# Reading a helical groove on ATP synthase subunit delta

There is exactly one proline in this target, and it sits in the middle of the surface we care about. The target is ATP synthase subunit delta from a Marinimicrobia bacterium, a protein that helps hold the two halves of the ATP-making machine together. The structures and binding outcomes in this talk were all computed by a prediction model; none was measured, and whether any of these designs really binds is unknown.

Target sequence: MKLNRKIKRYGEALYTASTKMEAVEEVYQSLSFVTQLLKQDASFRAFFHTRRIDSHQKDAIVGKVLGSNSHPLVSTLFGILSEKREYRLMSGIHRWVESRRERELNLLAVTAYTAEKLNEDEIGNITQALESSMAKRVEMSAETDGSLLGGIKLRMGNLFLDGSLQGQLARLKSGLI

Starting binder, 63 residues: MSKAKLTPSERRRLLAALYLARALSRDGDFSPDELRKLRRRYAKEFGDAAFDELAEAVEEEVR

A model of the two together, with the target as the first chain:
């Protein structure tokens, strides 16, 4: 079975189960936390991979150790993937669930990059403008990027809208000059 | 001995396992043997009576 097809099947199973338990948001947050921890913590990765601990015990340990940062659906999935030695699927499943959640909520996830920190009013104005233009709900994140001279860059999935001063200058340079 | 009732946390954990196992079995991602192992482990942990009650409830809901 192709890797992407298997990721989709696990993602669909997890999402369906989370819907039945009325816990889609909690499961998404838990899956995000576990995936990030696997990315950041070598000991947690070693725990996921080890053959010295039974997979059912790993399920229980994850629930106990992560507490409120884990949902039982995610700890069960963790144990299943470990049992089947399908360790590399976790990040793909996370991305699949993330995309599905965005579609179900009619949600656009946007990151705004600016030279100086945006205040709440500025974030609100940008959010409202995007919601009106895109006819979607917007989940806005704001980050600073000290390399910007001014203006704003927006990232929406793979799309960038570059309203920064550098971007304006680059478009002018490439367009007619 | 029997557990007269599951705690809310235990119930959530058992329901989660049952819902996920059923969803995975539908598309063939779990072999019948893997499914039996998973269910047996959860029945051993929570007791046969509690397991059977929740397993039946899950089957009725998705029927």
């Amino acid at each position: 079975m192709k890797l992407n097809r298997k990721i989709k099947r696990y993602g669909e199973a997890l999402y369906t189960a989370s819907t039945k338990m009325e816990a889609v948001e909690e499961v998404y947050q838990s899956l995000s936390f576990v995936t990030q921890l696997l990315k950041q913590d070598a000991s947690f990765r070693a725990f996921f991979h080890t053959r010295r601990i039974d997979s059912h015990q790993k399920d229980a340990i994850v629930g106990k150790v992560l507490g409120s940062n884990s949902h039982p659906l995610v700890s069960t999935l963790f144990g299943i993937l470990s049992e089947k030695r399908e360790y590399r699927l976790m990040s793909g499943i996370h991305r699949w669930v993330e995309s599905r959640r965005e579609r179900e909520l009619n949600l656009l996830a946007v990151t705004a990059y600016t030279a100086e920190k945006l205040n709440e009013d500025e974030i609100g104005n940008i959010t409202q403008a995007l919601e009106s233009s895109m006819a979607k709900r917007v989940e806005m994140s704001a980050e600073t990027d000290g390399s910007l001279l001014g203006g704003i860059k927006l990232r929406m999935g793979n799309l960038f809208l570059d309203g920064s001063l550098q971007g304006q200058l680059a478009r002018l340079k490439s367009g007619l000059i | 001995m029997s557990k007269a009732k599951l705690t809310p946390s235990e119930r959530r954990r058992l329901l989660a396992a049952l819902y996920l196992a059923r969803a995975l079995s539908r598309d063939g991602d779990f072999s019948p043997d893997e499914l039996r192992k998973l269910r047996r482990r959860y029945a051993k942990e929570f007791g046969d009576a509690a397991f059977d009650e929740l397993a039946e409830a899950v089957e009725e809901e998705v029927r």

That proline is P72 of the target. It stood next to H71, at one end of a mostly helical site. Beyond it ran a greasy strip of A13, L14, T76, L77 and I80, and around the strip sat charges: R9, K20, K84 and K6 positive, E12, E26, D54, D59 and E83 negative.

The starting binder laid its helix 1 along the strip. Its L20 sat in the grease, its R12 and R13 paired with target E26 and D59, and its A16 lay close to P72. A loop carrying D29 and F30 led to helix 2, where E34, R41 and Y42 made further contacts. This was our first reference.

## 1. R13E and A16I

Both substitutions were in helix 1 of the binder. R13 formed a salt bridge with target D59 and packed against A60 and P72. A16 nestled against M21, P72 and L73. One substitution reversed a charge, and the other enlarged a small side chain.

This mutant was predicted to impair binding severely, so the reference stayed. The model gave no placement firm enough to read new contacts from. A likely reason is that E13 would put a negative charge near D59, though the bulk of I16 may have mattered as much.

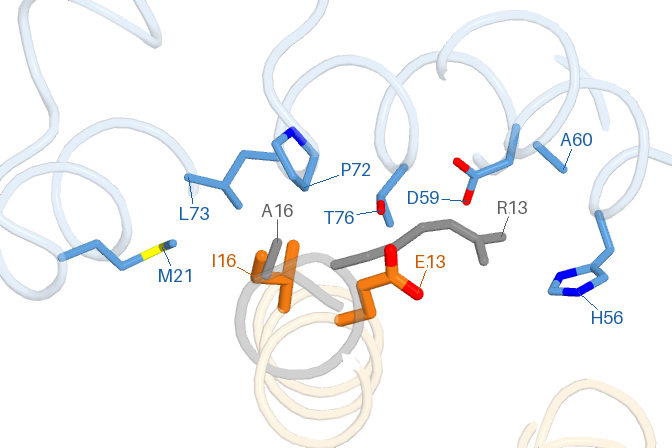
Close-up of A16I and R13E, with the old side chains gray, the new ones orange, and target residues M21, H56, D59, A60, P72, L73 and T76 blue. These views use one predicted model apiece and draw its polar contacts as dashes; the description keeps to bonds found in a majority of the models.

## 2. L20V and E61M

L20, at the center of helix 1, touched A13, L14, T76, L77 and I80 of the target. E61, in helix 3, made only glancing contact with K20. The substitutions shortened the first side chain and removed the charge from the second.

A large predicted loss followed, and the reference was kept. Again there was no reliable pose to examine. Valine is smaller than leucine and may have filled the greasy strip less well, but E61M came along with it and cannot be ruled out.

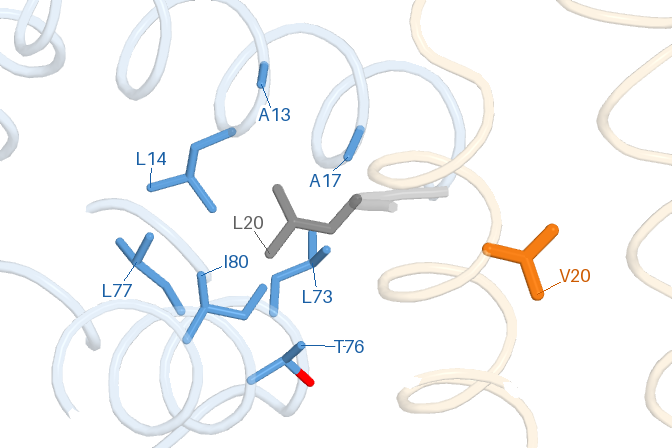
Close-up of L20V, laid onto the earlier design's pose, with target residues A13, L14, A17, L73, T76, L77 and I80.

## 3. D29W and Y42H

D29, in the loop, formed a salt bridge with target R9, and its backbone hydrogen-bonded to K84. Y42, in helix 2, packed on H56 and hydrogen-bonded to D59 and T76. Here an acid became a large aromatic, and a tyrosine became a histidine.

Predicted binding was essentially unchanged, and the substitutions were not carried forward. W29 lay across K6, R9 and Y10 but lost both the salt bridge and the bond to K84. H42 kept only its contact with H56. The broad new packing at position 29 may have paid for the lost polar contacts.

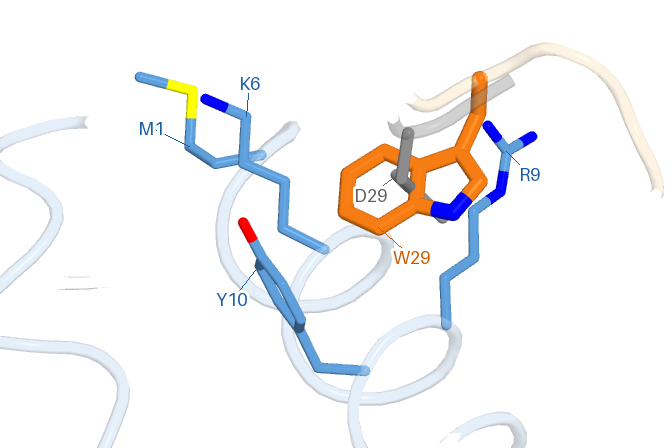
Close-up of D29W with target residues M1, K6, R9 and Y10.

## 4. A23E and R41K

A23 of helix 1 rested on target A13. R41 of helix 2 formed a salt bridge with D54, hydrogen-bonded to S55 and packed on H56. This mutant added an acid at the first position and swapped one positive side chain for another at the second.

The predicted outcome was again level with the reference, which stayed in place. E23 reached T16 as well as A13. K41 lost S55 but bridged to both D54 and E83. Keeping the positive charge at 41 fits with so little having changed.

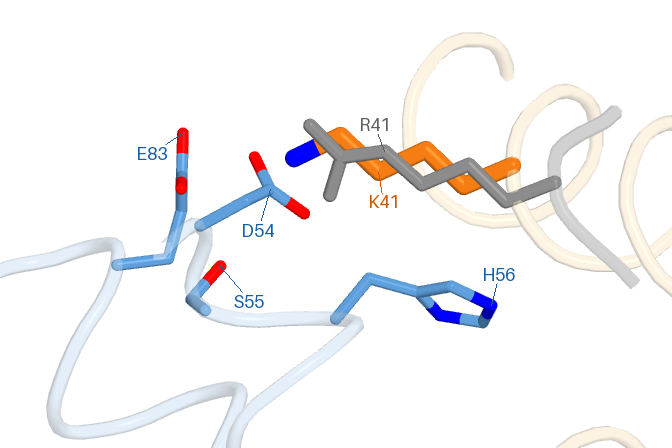
Close-up of R41K with target residues D54, S55, H56 and E83.

## 5. L20I and D29M

We returned to two familiar positions. L20 still filled the greasy strip, and D29 still held R9 by its charge and K84 by its backbone. Leucine gave way to its branched isomer, and the acid to a long, nonpolar methionine.

This mutant was predicted to improve binding, a plain gain, and became the new reference. I20 touched L14, L73, T76 and L77, giving up A13 and I80. M29 spread over M1, K6, R9 and Y10 while its backbone kept the bond to K84. Methionine's length probably helped it cover more surface than aspartate, but the pair was never separated, so neither substitution can claim the gain.

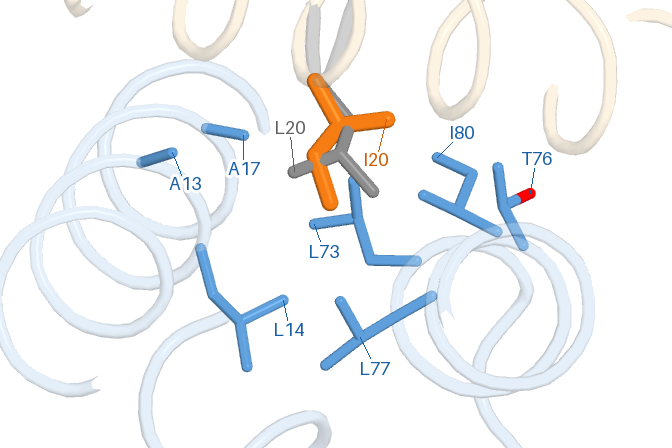
Close-up of L20I with target residues A13, L14, A17, L73, T76, L77 and I80.

## 6. I20F and M29Q

Both newly installed residues were now replaced. I20 contacted L14, L73, T76 and L77; M29 covered M1, K6, R9 and Y10. The mutant put a larger aromatic in the strip and a polar side chain in the loop.

There was no real predicted change, and I20 and M29 stayed in the reference. F20 regained A13 and I80 while keeping the rest. Q29 kept only R9 and Y10, and its backbone bond to K84 disappeared. A bigger greasy contact at one position may have balanced the thinner one at the other.

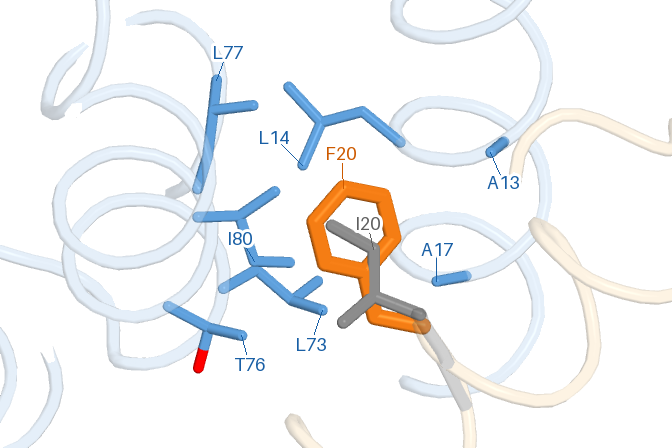
Close-up of I20F with target residues A13, L14, A17, L73, T76, L77 and I80.

## 7. A16I and D27Q

A16 appeared again, still close to M21, P72 and L73. Its partner this time was D27, near the end of helix 1, which packed on target R9 and hydrogen-bonded to it through its backbone, while sitting uncomfortably near the like-charged E12. The glutamine removed that negative charge.

The complex was predicted to be strongly destabilized, and the reference did not move. No trustworthy pose came back. The extra bulk of isoleucine beside P72 is a reasonable suspect, with the lost charge near R9 as another.

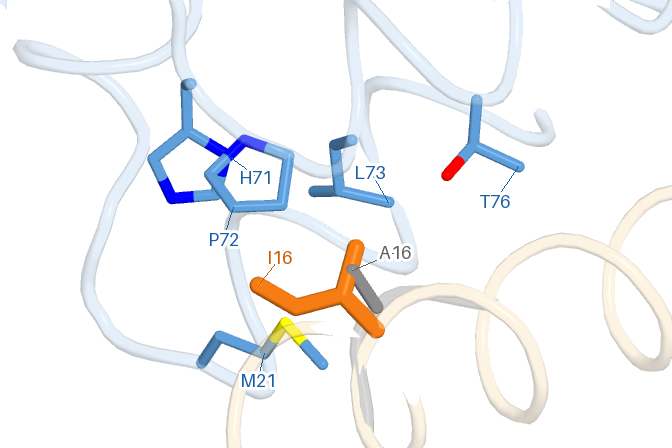
Close-up of A16I with target residues M21, H71, P72, L73 and T76.

## 8. L15R and D27E

L15 of helix 1 only grazed target M21. D27 had the same contacts as before: R9 through packing and a backbone bond, with E12 close by. The substitutions introduced a positive charge at 15 and lengthened the acid at 27 by one carbon.

Predicted binding was plainly stronger, and this mutant became the reference. R15 still only grazed M21. E27 kept both contacts with R9 and added packing on E12 and A13. The longer acid could reach more of the target without losing its charge, which may explain part of the gain; what R15 contributed is not visible in the contacts.

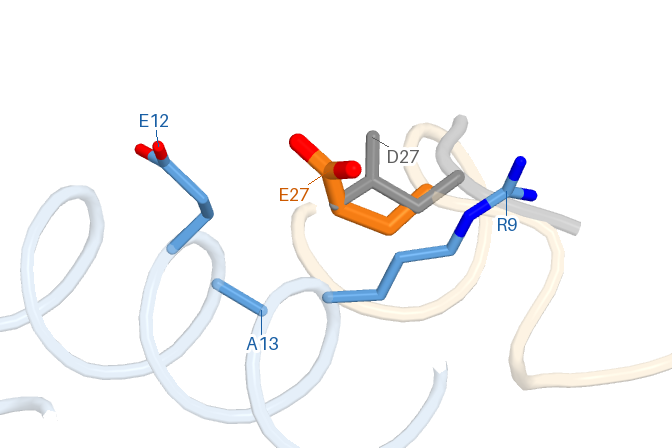
Close-up of D27E with target residues R9, E12 and A13.

## 9. Y42W and V62E

Y42 packed on target H56 and hydrogen-bonded to D59. V62, in helix 3, lightly brushed K20. The substitutions exchanged one aromatic for a bigger one, and a nonpolar side chain for an acid.

Predicted binding held steady, and the reference was retained. W42 left H56 and D59 and barely met T76, while E62 touched K20 no more than V62 had. The contacts alone do not explain why losing the tyrosine's partners cost so little.

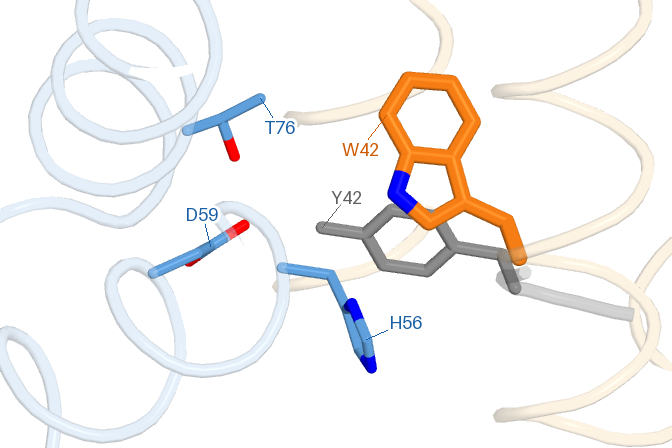
Close-up of Y42W with target residues H56, D59 and T76.

## 10. A23Q and R41E

A23 still rested on A13. R41 now hydrogen-bonded to S55, packed on H56 and formed a salt bridge with E83. The mutant placed a longer, neutral polar side chain at 23 and reversed the charge at 41.

This was predicted to stabilize the complex, a plain gain, and it became the reference. Q23 packed on A13, T16 and A17. E41 kept H56 but lost its salt bridge and sat near the like-charged D54. The extra reach of Q23 is a plausible source of the gain; the contacts do not show why E41 was tolerated, or whether it helped.

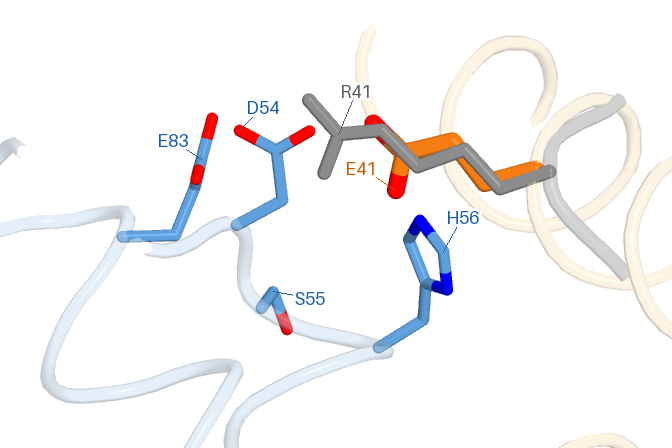
Close-up of R41E with target residues D54, S55, H56 and E83.

## 11. A16I and I20V

Two helix 1 positions met in one mutant. A16 packed on M21, P72 and L73, and I20 on A13, L14 and T76. One side chain grew and the other shrank by a carbon.

The predicted loss was large, so A16 and I20 remained. No dependable pose was available. Added bulk where space seemed tight, together with less grease in the strip, would fit the result, but the two effects cannot be separated here.

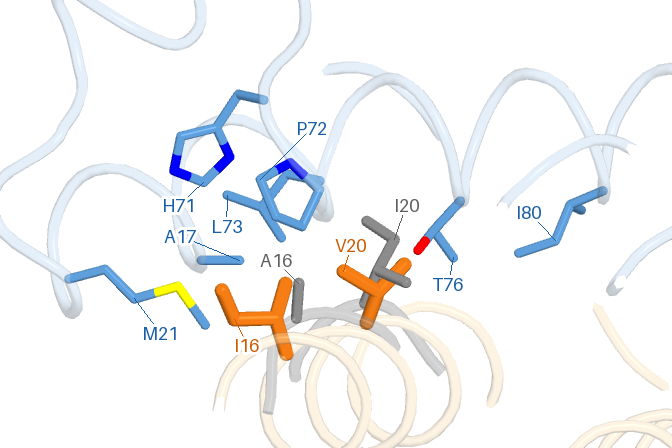
Close-up of I20V and A16I with target residues A17, M21, H71, P72, L73, T76 and I80.

## 12. Y19Q and F46Y

Y19 of helix 1 packed on target K20 and M21. F46 of helix 2 had no steady contact with the target. The first substitution removed an aromatic ring, and the second added a hydroxyl to one.

Binding was predicted to be weaker, and the reference stood. Q19 still lay on K20 and M21, but elsewhere the side chain of R13 lost its bond to the backbone of H56. Glutamine offers less nonpolar surface than tyrosine, a likely part of the cost, though F46Y may have had a share.

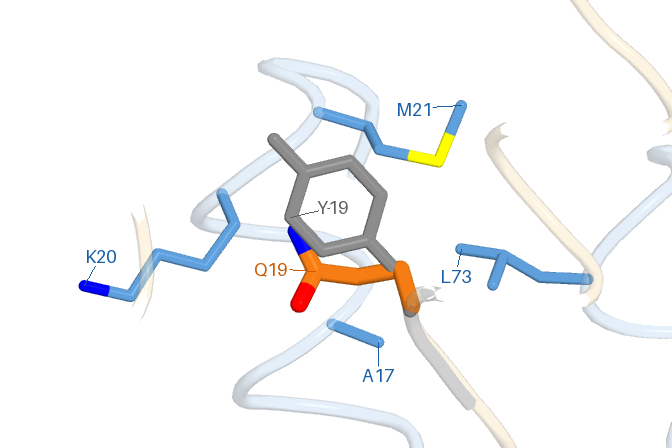
Close-up of Y19Q with target residues A17, K20, M21 and L73.

## 13. R12Y and E61N

R12, near the start of helix 1, formed a salt bridge with target E26 and packed on P72. E61 had no steady contact. An aromatic replaced the arginine, and a neutral amide replaced the acid.

The mutant was predicted to impair binding, and R12 stayed. Y12 was hardly idle: it packed on M21, H71 and P72 and hydrogen-bonded to H71. N61 gained a backbone bond to K20. These additions apparently did not make up for the lost charge pairing with E26.

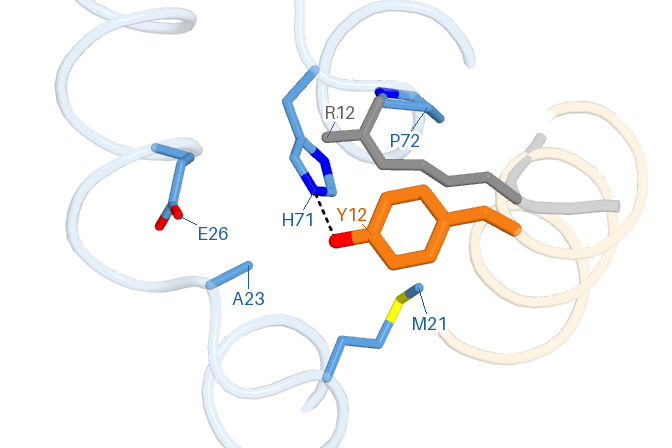
Close-up of R12Y with target residues M21, A23, E26, H71 and P72.

## 14. R12V and E45L

R12 was tested again, with the same grip on E26 and P72. E45 of helix 2 lightly met H56 and A60. Both charged side chains became nonpolar.

A predicted loss resulted, and the reference was unchanged. V12 barely reached M21 and P72. L45 packed on H56, while E41 lost that same contact. Valine is short and uncharged, so it could not replace the salt bridge to E26.

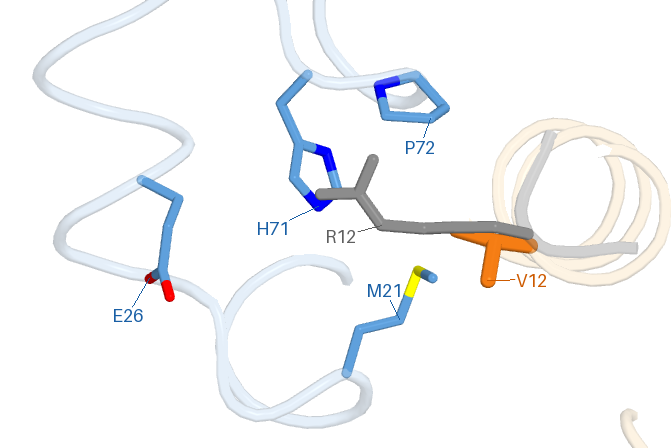
Close-up of R12V with target residues M21, E26, H71 and P72.

## 15. Y19D and I20W

Y19 packed on K20 and M21, and its neighbor I20 on A13, L14 and T76. The substitutions put a small acid at 19 and the largest aromatic at 20.

The predicted loss was large, and neither was kept. W20 touched Y10, A13, L14, T76, L77 and I80, and its side chain hydrogen-bonded to the backbone of L73. D19 scarcely met K20. More contact at 20 did not rescue the mutant; losing the tyrosine's nonpolar surface, or crowding by tryptophan, could be responsible.

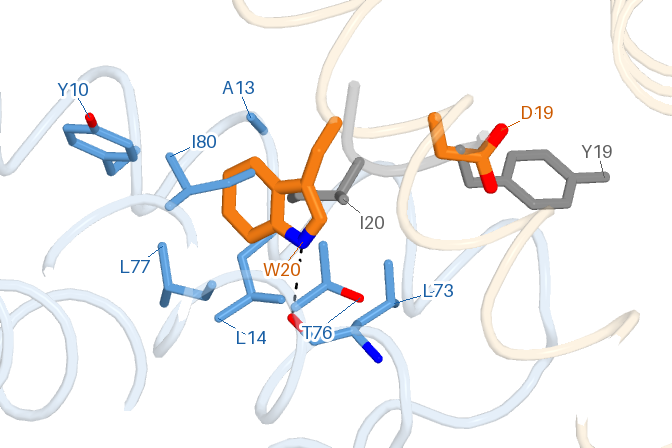
Close-up of I20W and Y19D with target residues Y10, A13, L14, L73, T76, L77 and I80.

## 16. E27D and K37G

E27 packed on R9 and A13, with its backbone bonded to R9. K37 of helix 2 formed a salt bridge with target E83. The acid was shortened, and the lysine lost its side chain altogether.

Predicted binding was weaker, and both originals stayed in the reference. D27 kept the backbone bond but lost its packing and sat near E12. G37 had no steady contact. The missing charge pair with E83 is a likely cost, alongside the shorter acid.

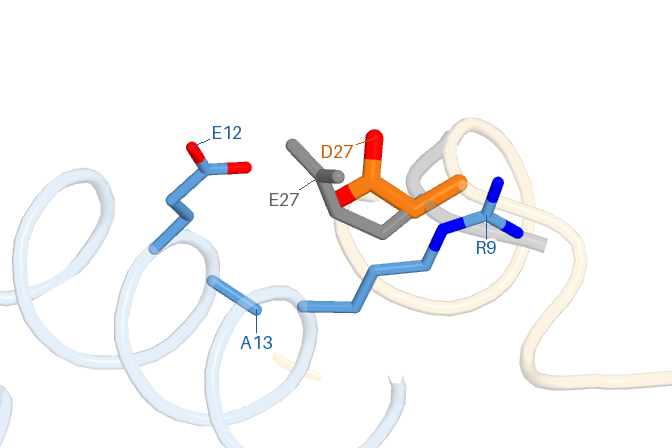
Close-up of E27D with target residues R9, E12 and A13.

## 17. A17L and K37Y

A17 of helix 1 barely touched target T76. K37 still bridged to E83. The mutant enlarged the alanine and turned the lysine into a tyrosine.

It was predicted to destabilize the complex, and the reference held. L17 packed on T76, but Y37 only brushed E83. A neutral ring cannot replace a positive charge facing an acid, which probably contributed, though the larger residue at 17 was never tested alone.

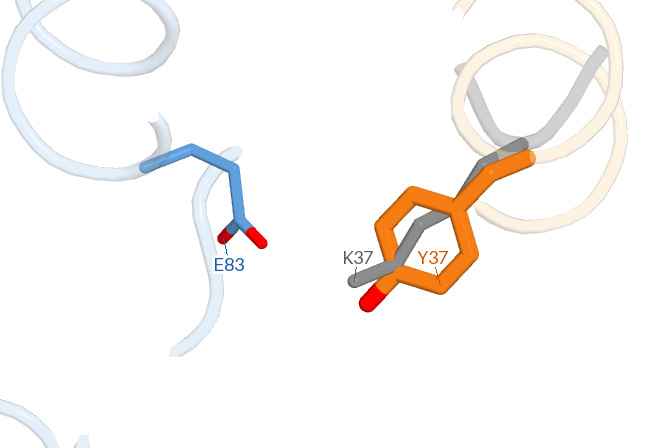
Close-up of K37Y with target residue E83.

## 18. E27D and Y42I

E27 was shortened once more, from the same contacts with R9 and A13. Y42, packing on H56 and hydrogen-bonding to D59, became isoleucine.

The predicted loss was large, and the reference remained. D27 kept R9 but lost A13 and sat near E12. I42 had no steady contact, and R13 lost its salt bridge with D59. Isoleucine has neither a ring nor a polar group to replace those of tyrosine, a likely part of the damage.

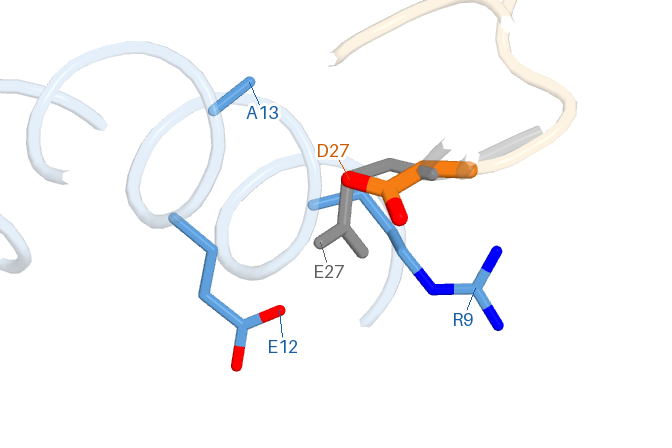
Close-up of E27D with target residues R9, E12 and A13.

The best design overall was therefore the mutant that brought in A23Q and R41E, built on L20I, D29M, L15R and D27E. Its predicted gain over the starting binder was large.

Final binder: MSKAKLTPSERRRLRAALYIARQLSREGMFSPDELRKLRREYAKEFGDAAFDELAEAVEEEVR

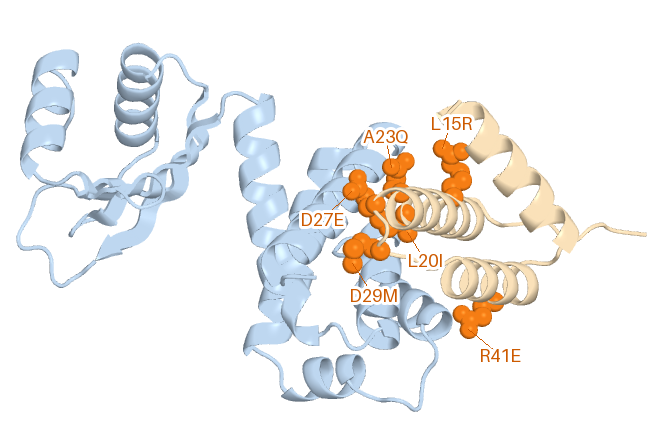
The whole final complex, with the target pale blue, the binder pale orange, and the side chains that differ from the start shown as orange spheres.

## What this target wants from a binder

The predictions favor a helix that fits closely beside P72 and fills the strip beyond it. Position 16 wants to stay small: isoleucine there came with a large predicted loss in all three mutants that carried it, each with a different partner. Position 20 wants a mid-sized greasy side chain. Isoleucine was part of a gain and phenylalanine part of a draw, while valine and tryptophan appeared only in large losses, always with company. Position 19 seems to want its tyrosine, since glutamine and aspartate both accompanied losses.

Around the rim, charge should answer charge. Arginine at 12 facing E26 and lysine at 37 facing E83 each had two replacements, and all four mutants were predicted to bind more weakly. Arginine at 13 facing D59 looks valuable too, though its one replacement was paired with A16I. Near R9, position 27 favors a long acid: glutamate arrived with a gain, and both returns to aspartate came with losses, again in pairs.

Some positions were more forgiving. Methionine at 29 joined a gain, but tryptophan and glutamine appeared in mutants that broke even. Glutamine at 23 was part of a gain, and glutamate there part of a draw. Position 42 accepted histidine or tryptophan, while isoleucine appeared in a large loss. At 41 either charge was tolerated, for reasons the contacts leave open.

What to avoid, then, is bulk beside P72, an undersized residue in the greasy strip, and neutral replacements for the arginine and lysine that face E26 and E83. More contact is not enough by itself: Y12 and W20 both touched more of the target, in mutants predicted to bind less well.